A phenylalanine on a loop of the target, next to a leucine and a cysteine, gives this site its character. The loop offers a greasy patch, while the nearby helices present a tyrosine and a mix of acidic and basic side chains. The target is a response regulator receiver protein from Alphaproteobacteria, possibly just one domain of it, and the binder is a helical minibinder of 90 residues.

Target: MGRALRIAVVVEDDRAVRDLAAAILEETDLQVVEVESGEEALYHLKQHAEEVELVFTDVRLPCLFDGVDLARAISTRWPWIKVVVTSGAPGDRLNHLPTSATYLPKPWSALDVLIAAERAGQAL

Starting binder: RNILEAQFERLKKRVDNEELKELLELMYEIALEAMEEEGINGLSEEDLEYYARKFNDSFNALMRFFERNRNGGRSRSAALRRRRRRRRRR

Predicted starting complex, target first:
Amino acid sequence: MGRALRIAVVVEDDRAVRDLAAAILEETDLQVVEVESGEEALYHLKQHAEEVELVFTDVRLPCLFDGVDLARAISTRWPWIKVVVTSGAPGDRLNHLPTSATYLPKPWSALDVLIAAERAGQAL
Amino acid sequence: RNILEAQFERLKKRVDNEELKELLELMYEIALEAMEEEGINGLSEEDLEYYARKFNDSFNALMRFFERNRNGGRSRSAALRRRRRRRRRR
């Protein structure tokens, strides 16, 4: 029986950005799961939330839910999960971000991602 | 009852998998929460029709994803394999 998983979920529809964010977070002790929409993230969280320590999500996502909707849903249902929300042009959506979530503006470096993940909580 | 609720109930009747039914219920709850967040300016009947259509389309897309990945239930990508290889390239 191995150690309990400590999972980071990366939610991003752009493959290049998703791969980069995942590669950066893999330099921590977290196991990275990549999804392309808020709905896919919710599916994973429904099954595995107790193993998830961090969700790293873009604000703009395909389908129904954006990253702010996702962050709010997480803060209510799985408050131990740290949330980092990133965007290049958030507009008024930032006003609806839960106070527990950390905003990371684009463009970001590897260090920016790691600092945001640490400020979101103790996942690192 | 509004059109989003009608769509939710219609979809729920089509689902015979308990995991998918629970996911559908979660998606509906979150959609209602998102609509309430937007409610400072109110939502028109046209807005509700739009959300109902997007709700239906999003769930159908998710059902296809779930069917393709039912053995694991997780998103899989070449990035997982590349991640492991990158850690060993030192």

Nothing here is measured: the complexes are predicted structures, and effects on binding are judged from their computed interfaces. Each variant is made from, and compared with, the best design so far, which we call the parent sequence.

## Variant 1: E33D

Glu33, on the binder's second helix, forms a salt bridge with the target's Arg77. Shortening it to aspartate is predicted to weaken binding. Asp33 pairs with the target's Arg72 instead, the binder shifts, and its Tyr51 loses touch with the target's Leu64. The charge is unchanged, so glutamate's extra reach probably matters.

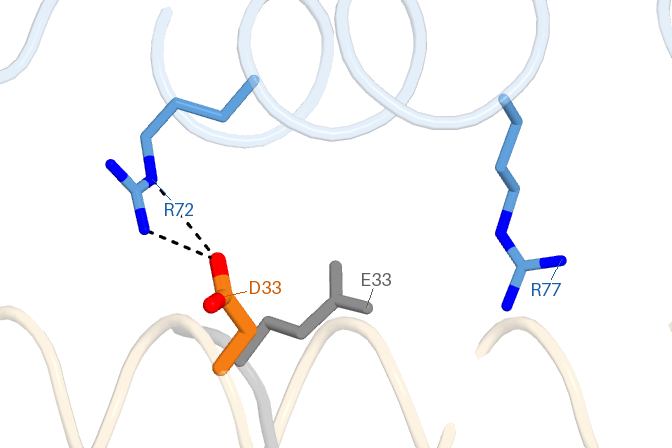
E33D near the target's Arg72 and Arg77, with the old side chain in gray, the new one in orange and target residues in blue. Each close-up shows one of several predicted models, with close polar atoms joined by dashes; the discussion ignores those that don't recur across predictions.

## Variant 2: I30S/R83H

The binder's Ile30 nestles among the target's Leu42, Phe65, Ala73 and Arg77, while Arg83, on the fourth helix, only grazes the target's Glu26. This pair of swaps is predicted to weaken binding sharply, and no reliable complex emerges. A small, polar serine in a largely hydrophobic pocket is the likelier cause, though the swaps are not tested separately.

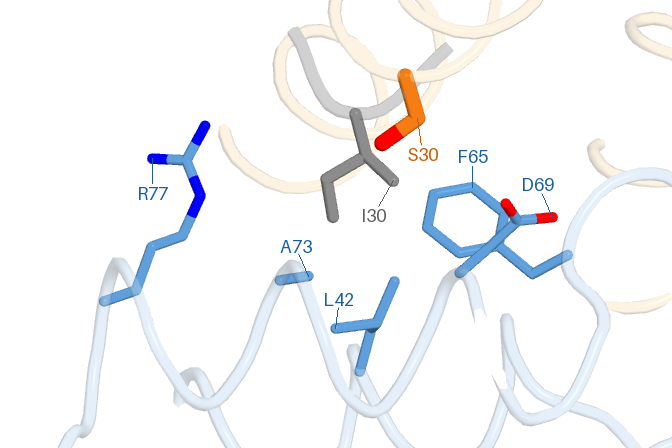
I30S with the target's Leu42, Phe65, Asp69, Ala73 and Arg77.

## Variant 3: S58V

Ser58, on the binder's third helix, lies against the target's Glu39 and hydrogen-bonds to the backbone of its Leu64. With valine here, predicted binding weakens. Val58 still meets Glu39, but the hydrogen bond is gone and the binder moves. A branched, nonpolar side chain may be an awkward fit in this polar spot.

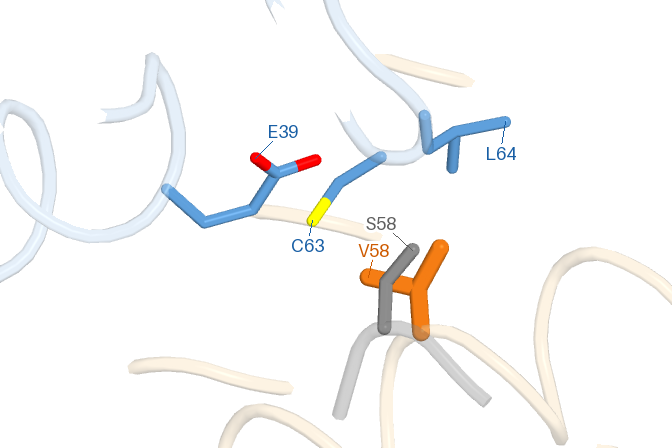
S58V beside the target's Glu39, Cys63 and Leu64.

## Variant 4: L23Q

Leu23, on the binder's second helix, rests on the target's Leu42 and Tyr43. Glutamine in its place is predicted to strengthen binding, so L23Q joins the parent sequence.

Gln23 keeps the contact with Tyr43 and lets go of Leu42. As the binder settles differently, its Glu19 gains hydrogen bonds to the target's Tyr43 and Gln47, while its Glu37 and Phe55 draw away from the target's His96 and Leu64, respectively. The benefit may come from these new polar contacts more than from the glutamine itself.

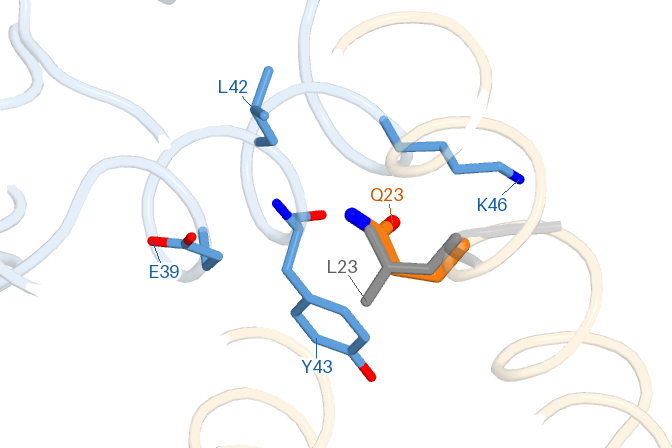
L23Q among the target's Glu39, Leu42, Tyr43 and Lys46.

## Variant 5: I30V

This swap trims one carbon from the binder's Ile30, which touches the target's Leu42, Phe65, Ala73 and Arg77. Predicted binding becomes much weaker. Val30 no longer reaches Arg77, and the binder shifts, bringing its Phe55 back against the target's Leu64. Together with the serine variant, this suggests that the pocket needs filling and that hydrophobicity alone is not enough.

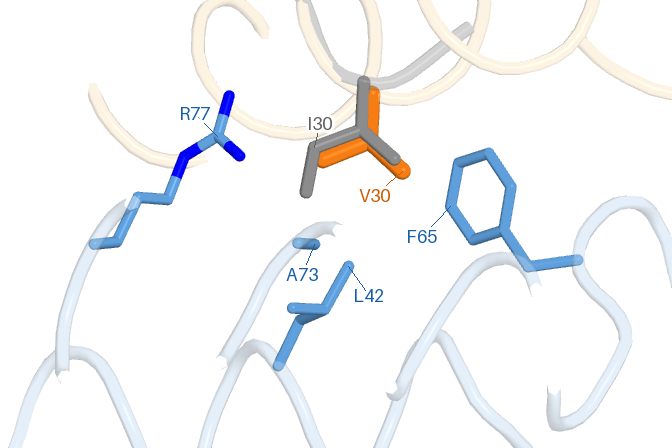
I30V with the target's Leu42, Phe65, Ala73 and Arg77.

## Variant 6: E38K/Y51Q

The binder's Glu38 makes a salt bridge with the target's Arg93, and its Tyr51 leans on the target's Leu64. Changing both is expected to weaken binding considerably. Lys38 puts a positive charge near Arg93 with no new salt bridge to offset it, and Gln51 finds no lasting partner, although the binder's Phe55 meets Leu64 in the altered pose. Either swap could be responsible.

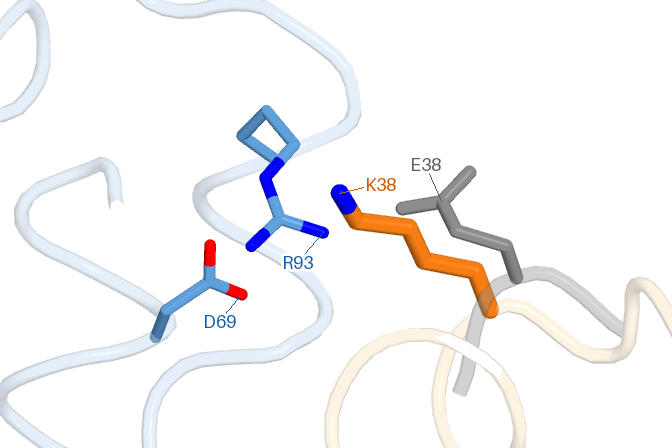
E38K near the target's Asp69 and Arg93.

## Variant 7: L62I/R90M

Leu62, on the binder's third helix, sits against the target's Tyr43, whereas Arg90, at the chain's end, has no stable contact. The prediction for this variant is far weaker binding. Ile62 touches the target's Glu39 instead of Tyr43, and Met90 stays unengaged. The binder's Gln23 gains a hydrogen bond to the Glu39 backbone, but its Ala31 leaves the target's Phe65. Isoleucine branches closer to the backbone than leucine, which plausibly spoils the fit against the tyrosine, though R90M may contribute.

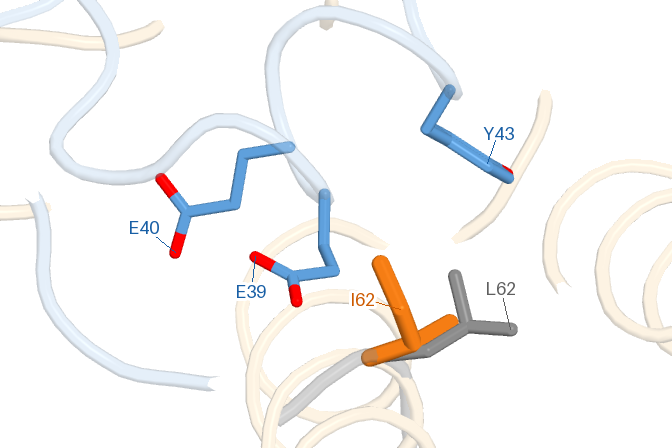
L62I beside the target's Glu39, Glu40 and Tyr43.

## Variant 8: F55Y

The binder's Phe55 only brushes the target's Leu64. Adding a hydroxyl to its ring is predicted to weaken binding drastically, leaving no trustworthy model of the complex. So light a contact does not explain so large an effect.

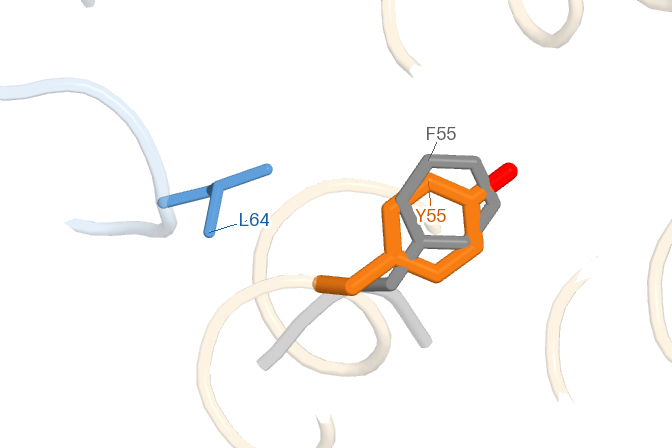
F55Y next to the target's Leu64.

## Variant 9: S58T/R84Q

In the current parent sequence, Ser58 hydrogen-bonds to both the target's Glu39 and its Leu64 backbone, and Arg84 has no regular partner. These swaps are predicted to weaken binding greatly.

Thr58 keeps the backbone bond and presses against the target's Glu39, Cys63 and Leu64, but loses the hydrogen bond to Glu39. Gln84 remains free. The binder shifts, adding contacts through Glu22, Gln23 and Met27 while pulling Ala31 off the target's Phe65. Threonine has a hydroxyl too, so the trouble may be the branched shape it shares with valine.

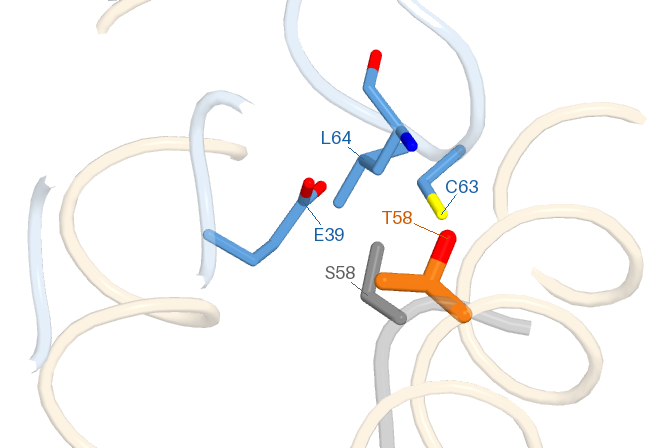
S58T with the target's Glu39, Cys63 and Leu64.

## Variant 10: R87K

Arg87, in the binder's arginine-rich fourth helix, makes no sustained contact with the target. Lysine leaves predicted binding about the same, and the parent sequence stays. The pose moves, but Lys87 is equally unattached, as one might expect of a charge-preserving swap outside the interface.

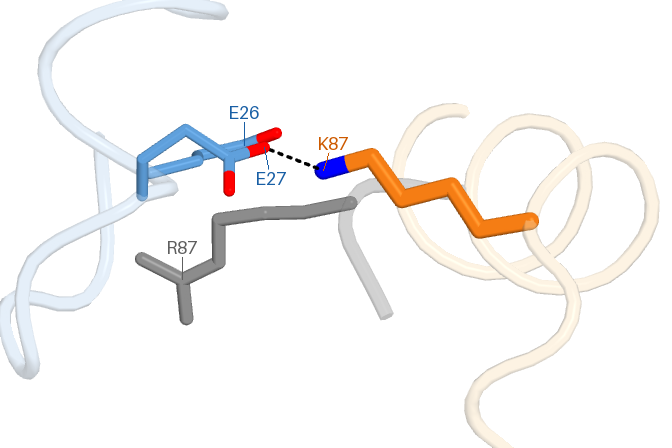
R87K and the target's Glu26 and Glu27, with the old binder overlaid on the new pose.

## Variant 11: K54R/F65M

The binder's Lys54 lies along the target's Cys63 and Leu64, hydrogen-bonding to the Cys63 backbone. The binder's own Phe65 covers the target's Glu40 and Tyr43. Predicted binding is essentially unchanged, and neither swap is kept.

Arg54 reproduces the lysine's contacts, and Met65 adds the target's Glu39 to those of the phenylalanine. In the shifted pose, the binder's Glu37 regains the target's His96, but its Glu19 and Phe66 lose Tyr43 and its Ser58 loses the backbone bond. Gains and losses may roughly cancel.

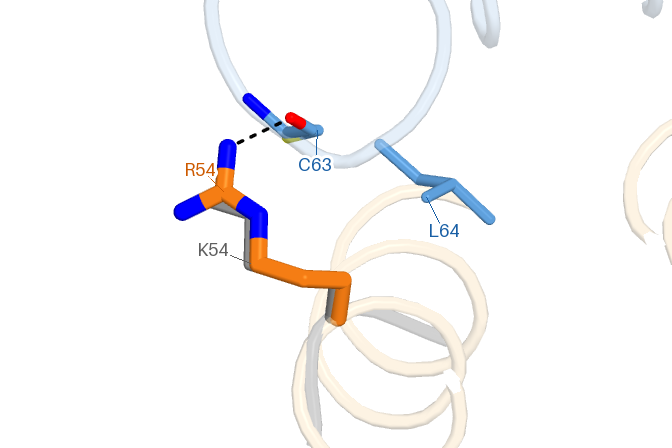
K54R alongside the target's Cys63 and Leu64.

## Variant 12: R83N

By now the binder's Arg83 has no consistent contact with the target. Asparagine makes no real difference to predicted binding and is not carried forward. Asn83 is also unpaired, and a new contact between the binder's Asp57 and the target's Cys63 brings no evident benefit.

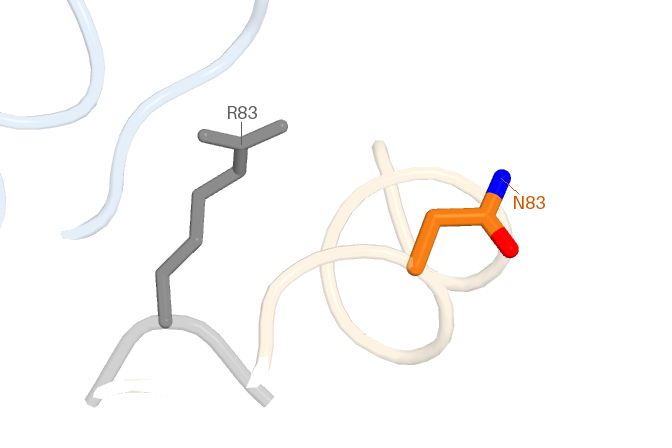
R83N, with the old binder overlaid on the new pose and no target residue near enough to draw.

## Variant 13: S58Y/R84H

Here the binder's Ser58, bonded to the target's Glu39 and Leu64 backbone, becomes tyrosine, and the unpaired Arg84 becomes histidine. Binding is predicted to weaken severely, with no dependable pose. An aromatic ring is probably too large for the serine's space, although R84H is not tested alone.

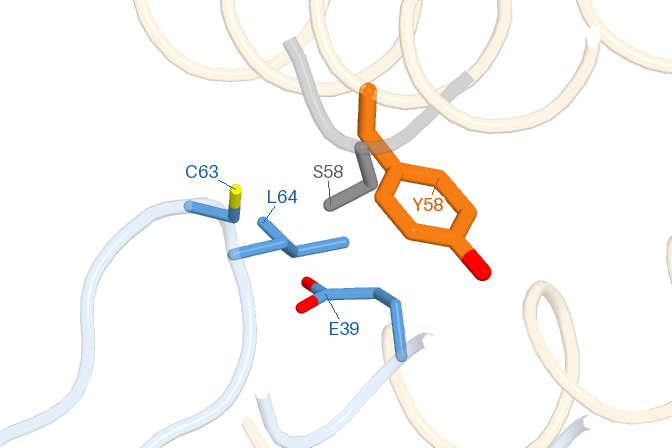
S58Y by the target's Glu39, Cys63 and Leu64.

## Variant 14: M27W

Met27, a helical turn from the binder's Ile30, lies against the target's Phe65. Tryptophan brings a steep fall in predicted binding, and the complex can no longer be modelled with confidence. Methionine can bend around a neighboring ring, whereas the broad, rigid indole likely cannot be accommodated.

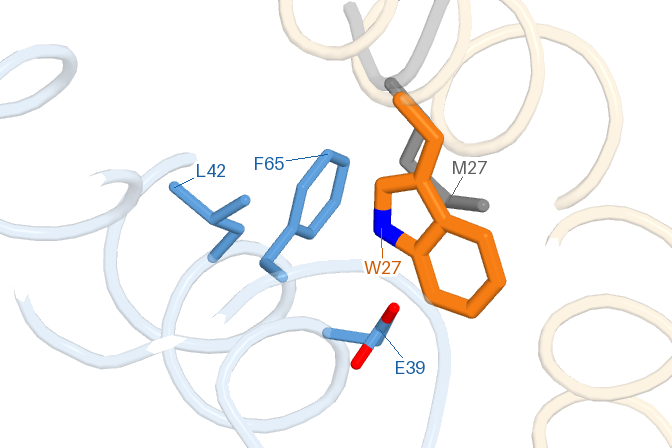
M27W near the target's Glu39, Leu42 and Phe65.

## Variant 15: S58I/L80V

Isoleucine replaces the binder's Ser58, the partner of the target's Glu39 and Leu64, and valine replaces Leu80, which has no persistent target contact. Much weaker binding is predicted, and no convincing pose is found. Every replacement tried at position 58 is larger than serine, so crowding is a reasonable explanation, though only valine is tested on its own.

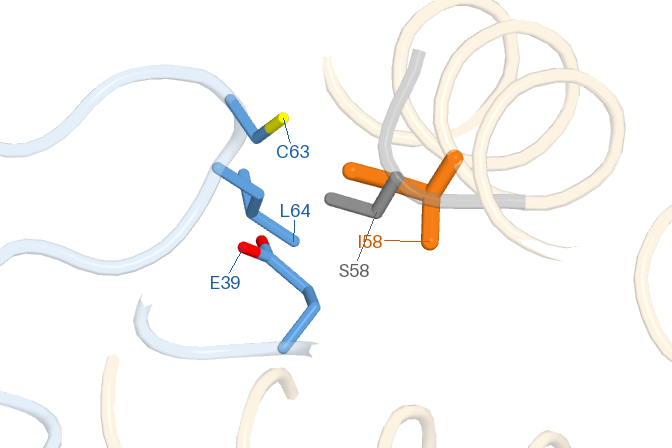
S58I with the target's Glu39, Cys63 and Leu64.

## Variant 16: E38R/R76L

The binder's Glu38 pairs with the target's Arg93, and its Arg76 just skims the target's Tyr43. Together the swaps are predicted to strengthen binding, and both enter the parent sequence.

Arg38 forms salt bridges with the target's Asp66 and Asp69 and lies against Arg93 despite their like charges. Leu76 has no firm contact, and the binder's Glu37 returns to the target's His96. Arginine's long reach and broad charged tip may let it engage the aspartates, which lysine does not do in variant 6. Still, both variants carry a second swap, so the credit cannot be assigned cleanly.

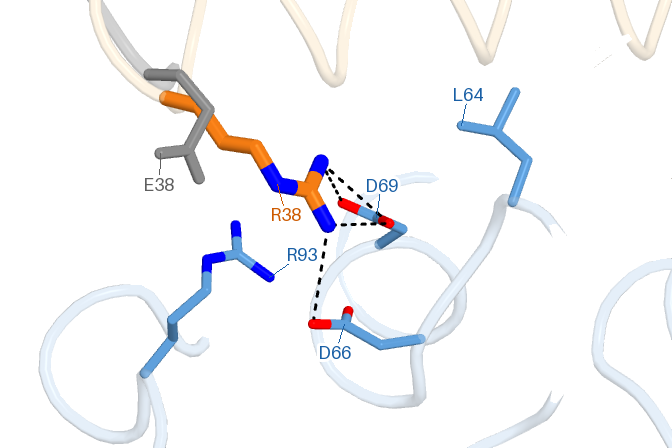
E38R among the target's Leu64, Asp66, Asp69 and Arg93.

## Variant 17: F66H/N69V

On the binder's third helix, Phe66 rests against the target's Tyr43, and Asn69 has no steady partner. Predicted binding strengthens with this pair, which is kept.

His66 preserves the contact with Tyr43 and adds a hydrogen bond, while Val69 touches the tyrosine lightly. The binder's Gln23 also reaches the target's Lys46, and its Ser58 gives up the bond to the Leu64 backbone. A ring that can hydrogen-bond plausibly suits tyrosine, but Val69 may help as well.

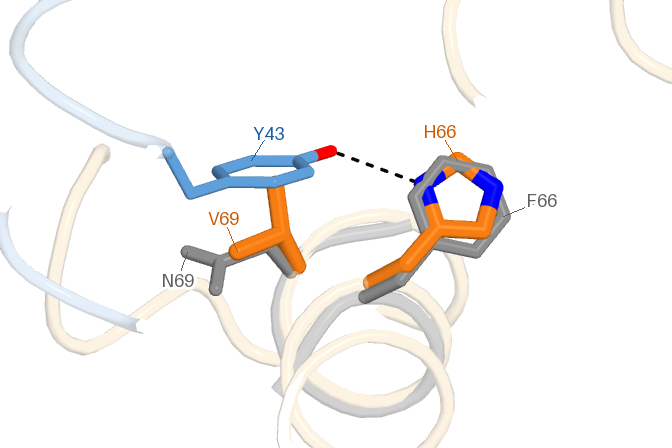
F66H/N69V around the target's Tyr43.

## What this target wants

The best design carries L23Q/E38R/R76L/F66H/N69V. Its interface is modelled with confidence, and it is predicted to bind far more strongly than the starting design.

Final binder: RNILEAQFERLKKRVDNEELKEQLELMYEIALEAMEERGINGLSEEDLEYYARKFNDSFNALMRFHERVRNGGRSLSAALRRRRRRRRRR

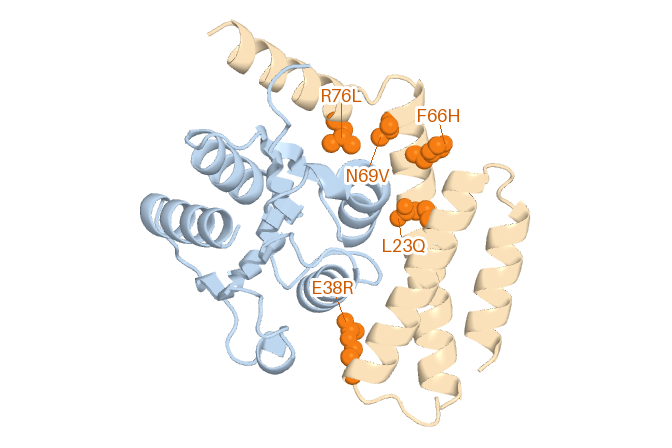
The final complex, with the target in pale blue, the binder in pale orange and side chains that differ from the start as orange spheres.

On the binder's second helix, the predictions favor isoleucine at 30 to fill the pocket beside the target's Phe65, and flexible methionine at 27. Around them, they favor glutamine at 23, glutamate at 33 to reach the target's Arg77, and probably arginine at 38 to engage its Asp66 and Asp69.

On the third helix, they favor a small serine at 58 by the target's Glu39, and phenylalanine over tyrosine at 55. The binder's Tyr51 and a long basic residue at 54 hold the target's loop around Leu64, while Leu62 and His66 meet its Tyr43, though these preferences rest on paired swaps. The swaps tried alone at binder positions 83 and 87 matter little.

The predictions argue against shrinking the binder's side chains at 30 or 33, enlarging those at 27 or 58, and probably branching close to the backbone at 62. Near the target's hydrophobic loop, even a one-carbon change can be costly.